# Side-chain chemistry of a minibinder against a YgiT-family protein

The binding site on this putative zinc finger/helix-turn-helix protein, a YgiT-family member from Pseudomonadota, poses a problem of mixed chemistry. Hydrophobic side chains lie among acidic and basic ones, spread over helices, strands and loops. A binder must cover the nonpolar patches while accommodating the charges beside them. All structures and binding effects described here come from calculation rather than experiment.

Target sequence: MSEPRYCLQCDDGTVLVYETKDISGLIDGASYEVPAVAGWHCPVCGEVEFDAATDSAERHSAALAAARKSAITRRSAELRAIRKRLGLNQAEAGRLFGGGVSAFSEYECGKTQPHKSTLLLLRLLNKHPELLNEVRRET

Starting 79-residue minibinder: DEKESRRERRLIKRLIKKLEELIQIVPKKDRPEFEEIYEKFQQLEKAFEGEGDDNPILEYEFLELKPEVTPLIQKYENQ

Predicted starting complex, target first:
């Protein structure tokens, strides 16, 4: 006899329901979908415990990895475009925005990621490039 | 995204608490696996408190680790 599985997210006695259905998620601003996930799904909050007898967990991990890679590629291209629009080479950008002379080379190839505050500042400067002079005065 | 991050931090804390409870009752042969996962989750929770919503790699790491821990919890909660 299999015993009921309870939803760990809800943590209130909600019982998971075994079924096969599509799930979706969001990681780093990129959406992903995983078709036909076999497992124990929460009817209240949507949490899933994957059925180990299937490849559902592996397919979810692959979809998650692909979505993250897509998000990193998009952000790298965005950062390069902003830097060029502001008229900065990579070394200048590193000095102005922190991280040192190699930071933007790494951001733009996806090796490292800027902190959210740095990303938001660059996006603001992209909209208001005249404010770059303020950044230069403070550094 | 902020809503998801707070939900994930709450789930991480619940999972840590359940692991603490279960470590005391699992057979000795299984305790090293529980302790390893417990330490990984503690490190992840600490990182979330420091960088939390500003570092999406932490969310990715949690989502990759979650399928390892839930079967362990389910295995021993029914004993």
């Amino acid at each position: 006899m299999s015993e009921p599985r309870y939803c760990l997210q809800c943590d209130d006695g909600t019982v998971l329901v075994y079924e096969t259905k599509d799930i979706s998620g969001l990681i780093d601003g990129a959406s992903y979908e995983v078709p036909a996930v076999a497992g124990w799904h929460c009817p209240v909050c949507g949490e899933v415990e994957f059925d180990a007898a299937t490849d559902s967990a592996e397919r979810h991990s692959a979809a998650l990895a692909a979505a993250r890679k897509s998000a990193i590629t998009r952000r790298s291209a965005e950062l390069r475009a902003i830097r060029k629009r502001l008229g900065l080479n990579q070394a200048e950008a590193g000095r102005l925005f922190g991280g040192g002379v190699s930071a933007f080379s790494e951001y733009e190839c996806g090796k490292t990621q800027p902190h959210k505050s740095t990303l938001l500042l660059l996006r603001l400067l992209n909209k208001h490039p005249e404010l770059l002079n303020e950044v230069r005065r403070e550094t | 995204d902020e809503k998801e991050s707070r939900r994930e931090r709450r789930l991480i804390k619940r999972l840590i608490k359940k692991l603490e409870e279960l470590i005391q009752i699992v057979p000795k042969k299984d305790r090293p696996e529980f302790e390893e996962i417990y330490e990984k989750f503690q490190q992840l929770e600490k990182a979330f408190e420091g960088e939390g919503d500003d570092n999406p790699i932490l969310e990715y790491e949690f989502l990759e680790l979650k399928p390892e821990v839930t079967p362990l919890i389910q295995k021993y909660e029914n004993q």

The binder faces the target mainly through helix 1, helix 3 and the loop preceding helix 3. Each variant carries swaps in the binder and is compared with the reference, the best design up to that point.

## 1. L15V and E64D

L15 in helix 1 grazes target L8, while E64 in helix 3 hydrogen-bonds to target S61 and rests against target L64. With both shortened, predicted binding is much weaker, and the swaps are discarded. No reliable bound arrangement emerges, so neither the contacts nor the responsible swap can be identified.

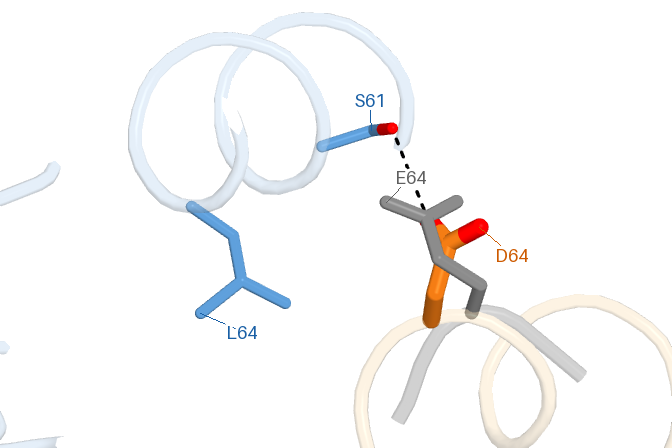
E64D beside target S61 and L64, with the old side chain gray, the new one orange and target residues blue. Dashes in these pictures mark polar contacts in a single prediction; the text counts only contacts that most of the models share.

## 2. D54N

Loop residue D54 lies against target K116, and the swap neutralizes it. Computed binding hardly moves, so the reference stands. Asparagine keeps the contact, suggesting that the charge contributes little in this arrangement.

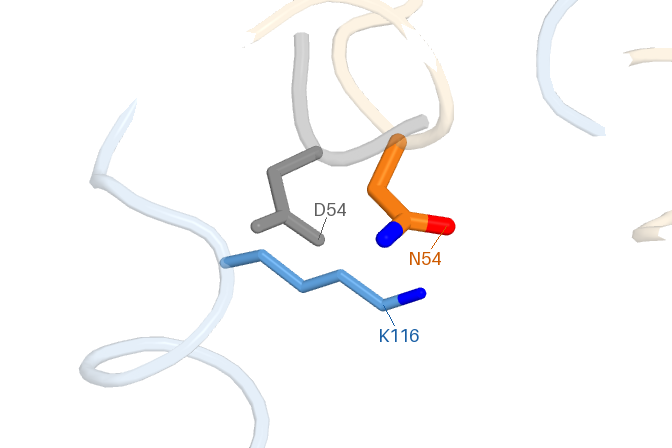
D54N next to target K116.

## 3. I57D

I57, in helix 3, makes only glancing contact with target R68. With aspartate here the modelled interface improves, and the variant becomes the reference. D57 forms a salt bridge with that arginine, probably a better use of a positively charged neighbour than a loosely placed hydrocarbon.

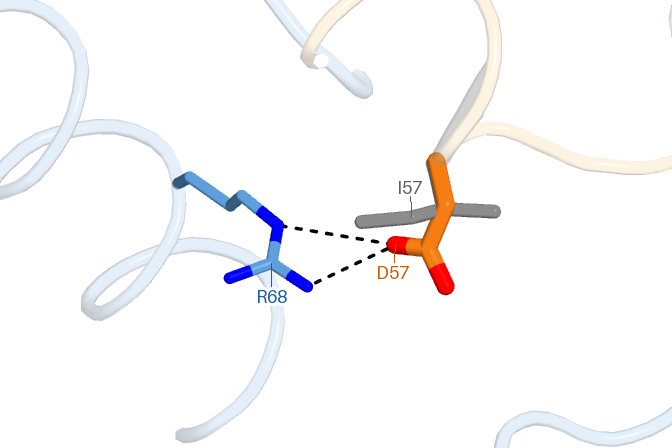
I57D with target R68.

## 4. Q74D

Q74, late in helix 3, touches target R5 and E49 and hydrogen-bonds to the latter. The aspartate variant is much less likely to bind, by the model, and is dropped. Its placement is too uncertain to yield contacts, but in this reference the swap may remove a hydrogen-bond donor and bring an acid near target E49.

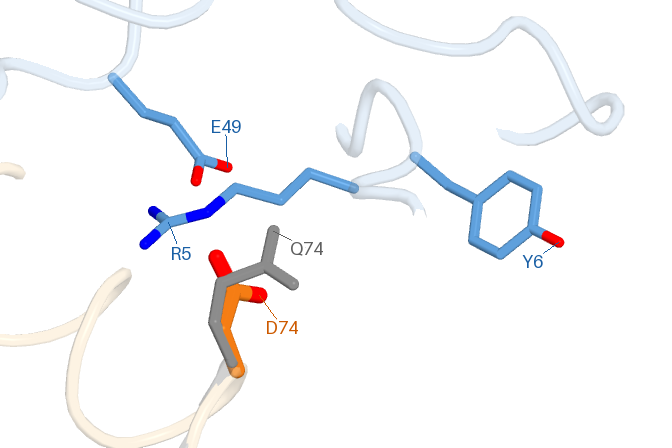
Q74D laid onto the earlier design's pose, with target R5, Y6 and E49.

## 5. R7S

R7 in helix 1 leans against target Q9. Serine leaves predicted binding essentially unchanged and is not retained. It hydrogen-bonds to the same glutamine, so a small polar contact apparently substitutes for the long side chain.

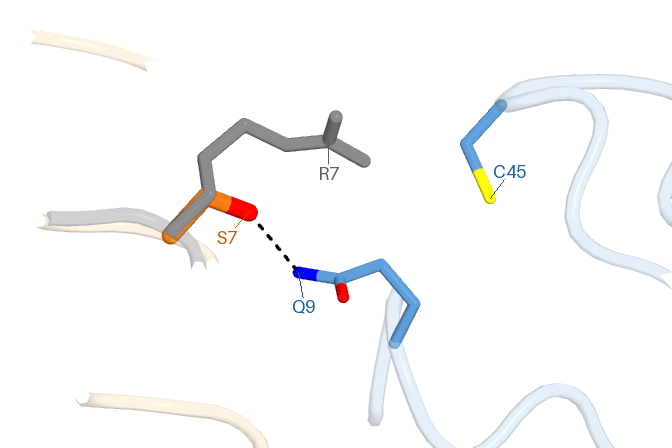
R7S near target Q9 and C45.

## 6. K66T

K66 in helix 3 forms a salt bridge with E47 on a target strand. Computed binding goes down sharply with threonine, and lysine stays. The model finds no dependable complex. Threonine lacks both the charge and the reach for that bridge, and its lower helix propensity may add to the cost.

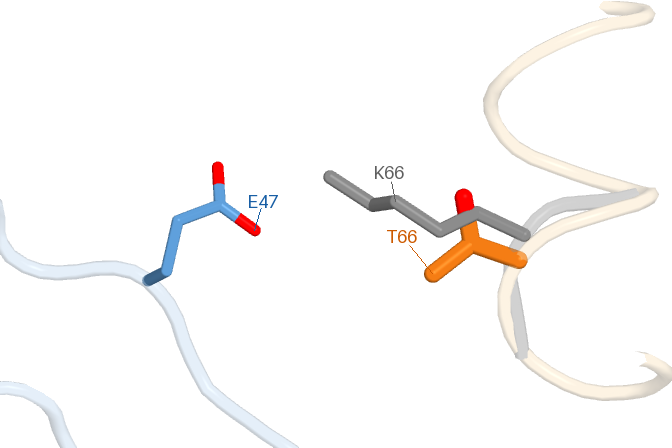
K66T laid onto the earlier design's pose, with target E47.

## 7. E64D and P71V

Both positions lie in helix 3, where E64 contacts target S61 and L64 and P71 has no persistent partner. This variant is expected to be a stronger binder, and both swaps enter the reference.

D64 keeps the hydrogen bond to target S61, and V71 reaches target A52. Binder R14 gains a hydrogen bond to the backbone of target L8, and binder D54 gains others to target H115 and K116, although binder K18 leaves target L8. The added nonpolar contact and the removal of a helical proline are plausible benefits, but neither swap is tested alone. E64D, also present in variant 1, is evidently acceptable in this combination.

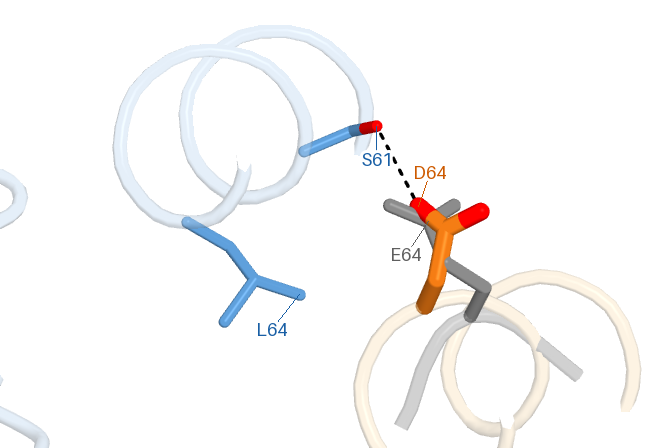
E64D with target S61 and L64.

## 8. L11V

L11 in helix 1 covers target L8 and Q9. The modelled interface deteriorates with valine, so leucine is kept. V11 touches only the glutamine, while binder L15 takes up contact with target L8 and binder D54 loses a hydrogen bond to the backbone of target K116. Valine is probably too short to cover this patch.

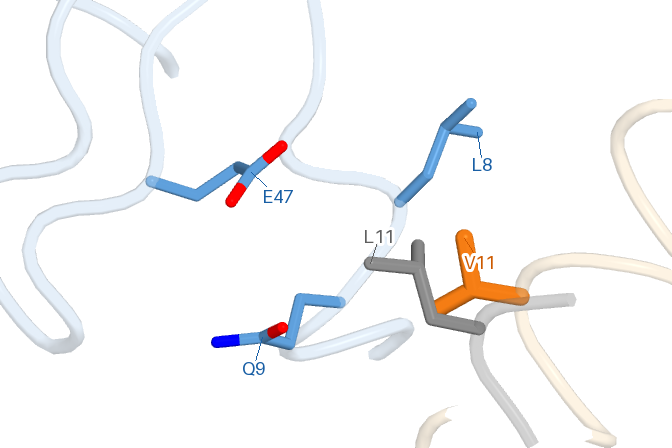
L11V among target L8, Q9 and E47.

## 9. Y60I and L63E

In helix 3, Y60 lies across target L64 and R68, and L63 also meets target L64. Predicted binding is weaker for the double swap, which is set aside. I60 keeps both partners and adds target I27, and E63 touches target H60 and L64, but binder D54 loses bonds to target H115 and K116. Losing the ring or placing a charge against leucine could each be responsible.

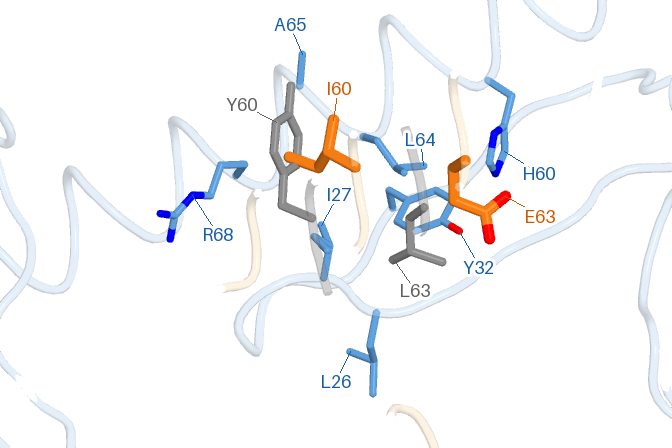
Y60I and L63E near target I27, H60, L64 and R68.

## 10. D64T

D64 hydrogen-bonds to S61 on a target helix. With threonine, the design is about as likely to bind, by the model, and the reference is unchanged. T64 merely brushes target L64, and binder D54 loses bonds to target H115 and K116. The bond to serine seems dispensable, perhaps offset by binder P56 and Y60 reaching target D28 and A65, respectively.

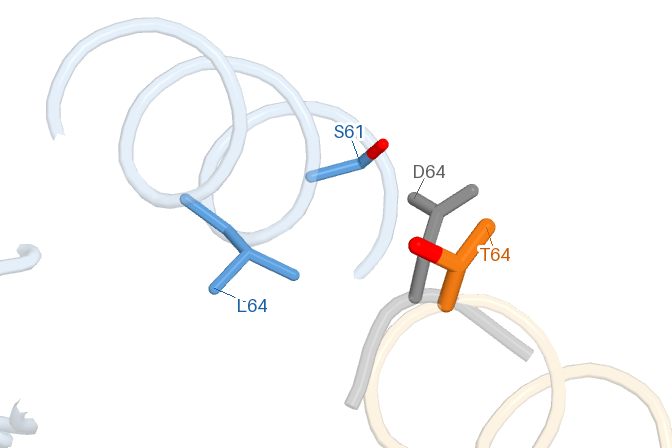
D64T beside target S61 and L64.

## 11. D57E

D57 pairs with target R68, and the swap lengthens it by a methylene. Computed binding holds level, so aspartate remains. E57 preserves the salt bridge, though binder P56 loses touch with target Q113. Charge appears to matter more here than exact length.

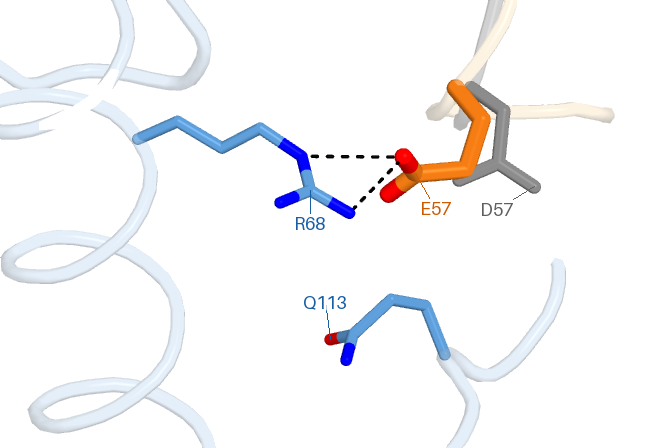
D57E with target R68 and Q113.

## 12. D64L

This swap replaces D64, the hydrogen-bond partner of target S61, with a hydrophobe. The modelled interface is neither better nor worse, and the swap is not adopted. Leucine nestles against target S61 and L64, while binder D54 trades bonds to target H115 and K116 for a salt bridge with that lysine. Position 64 seems to tolerate quite different chemistries.

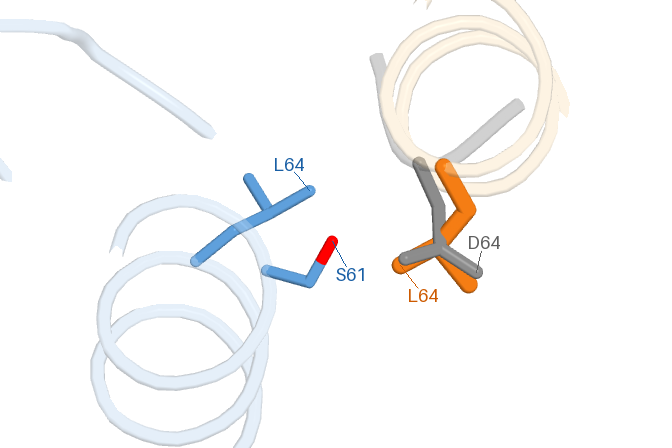
D64L against target S61 and L64.

## 13. L15F and D54Q

L15 in helix 1 scarcely reaches target L8, whereas loop residue D54 now has hydrogen bonds to target H115, K116 and S117. The variant is expected to be a weaker binder and is not carried forward. F15 makes fuller contact with target L8, but Q54 only skims its former partners. Loss of that polar network is a likely cause, although a cost from phenylalanine cannot be excluded.

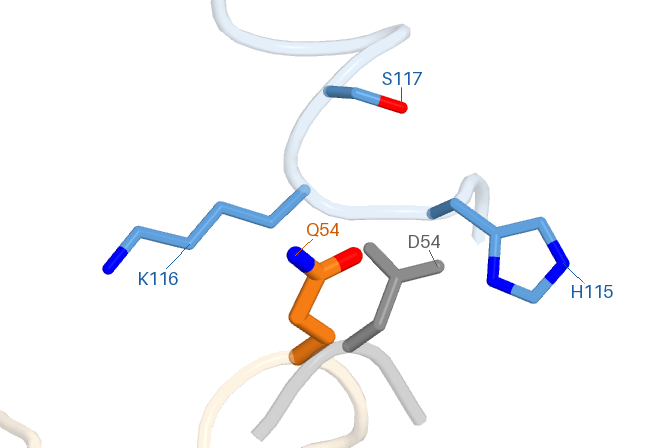
D54Q near target H115, K116 and S117.

## 14. P67L

P67 in helix 3 sits against target F50. Leucine makes predicted binding far weaker, and proline stays. L67 touches target F50, H60 and S61, yet binder D64, V71 and Q74 lose contacts with target S61, A52 and R5, respectively. The larger side chain may displace the helix, whose shape could also depend on the proline.

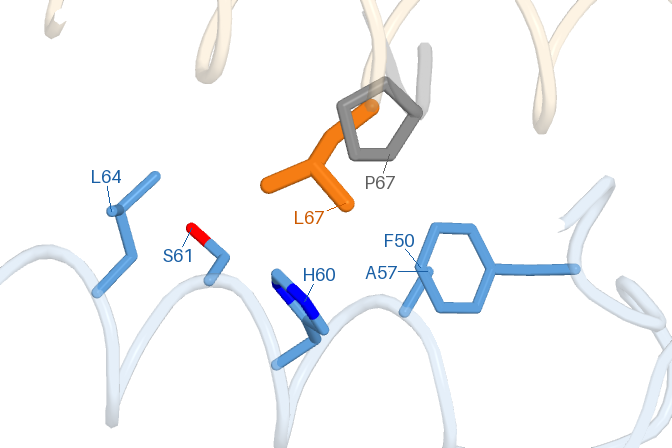
P67L among target F50, A57, H60, S61 and L64.

## 15. Q74D

In the current reference, Q74 touches target R5 and W40 and hydrogen-bonds to the backbone of target F50. Computed binding goes up with aspartate, and this variant becomes the reference.

D74 forms a salt bridge with target R5 and a hydrogen bond to the backbone of target A52, which apparently outweigh the nearby like charge of target D51. The contrast with variant 4 suggests that context decides: with E64D and P71V present, position 74 no longer bonds to target E49 and may be better placed for an acid.

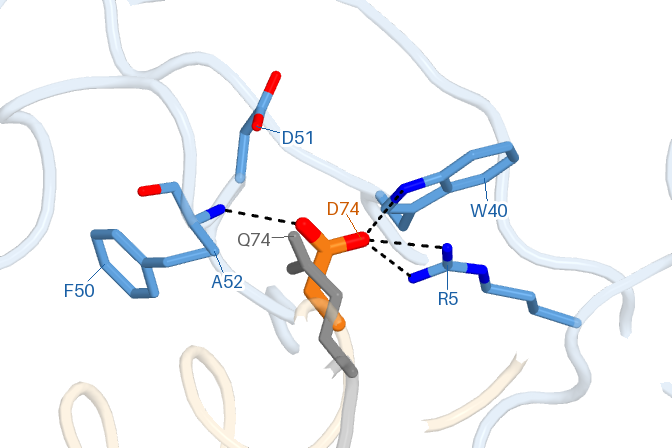
Q74D with target R5, W40, F50, D51 and A52.

## 16. Y60E

Y60 spans target L64 and R68, and the swap exchanges its ring for a carboxylate. The modelled interface deteriorates greatly, so tyrosine is retained. E60 touches both residues and adds a salt bridge to the arginine, but binder L11, R14 and D54 lose contacts elsewhere. The ring's broad surface is probably worth more than another acid at an arginine already paired with binder D57.

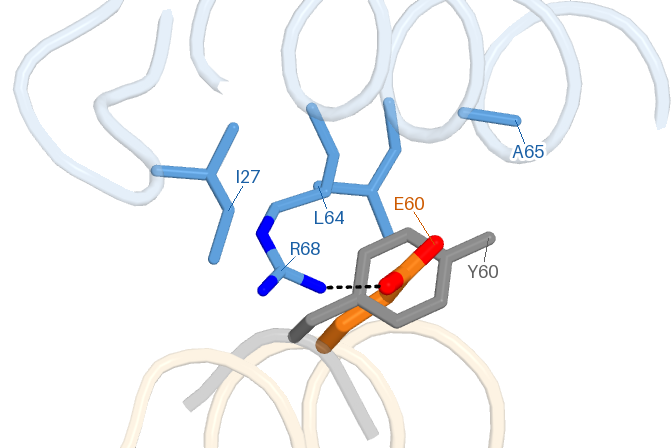
Y60E near target I27, L64, A65 and R68.

## What the predictions favor

The best design is variant 15, which carries I57D, E64D, P71V and Q74D and is predicted to bind far more strongly than the starting design, with a confidently modelled interface.

Final sequence: DEKESRRERRLIKRLIKKLEELIQIVPKKDRPEFEEIYEKFQQLEKAFEGEGDDNPDLEYEFLDLKPEVTVLIDKYENQ

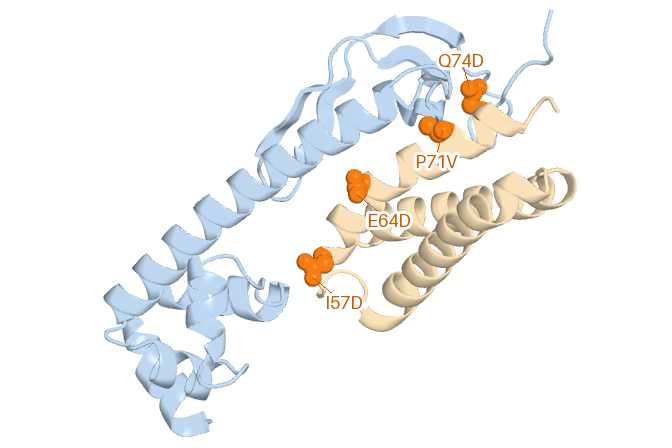
The final complex, with the target pale blue, the binder pale orange and side chains that differ from the start as orange spheres.

The predictions favor a nonpolar core in the interface. Binder L11 covers target L8, Y60 and L63 cover target L64, the compact P67 fits against target F50, and V71 meets target A52, although the evidence for L63 and V71 comes from double swaps.

Around this core, the model favors complementary charges: either acid at binder position 57 for target R68, lysine at 66 for target E47, and aspartate at 74 for target R5, the last only once E64D and P71V are present. A short polar residue at 54 appears to suit target H115 to S117, while positions 7 and 64 are comparatively permissive.

The swaps to avoid, by these predictions, are those that shorten L11, remove the charge and reach of K66, enlarge P67 or trade the ring of Y60 for an acid. An added contact is unlikely to help when it loosens the rest of the interface.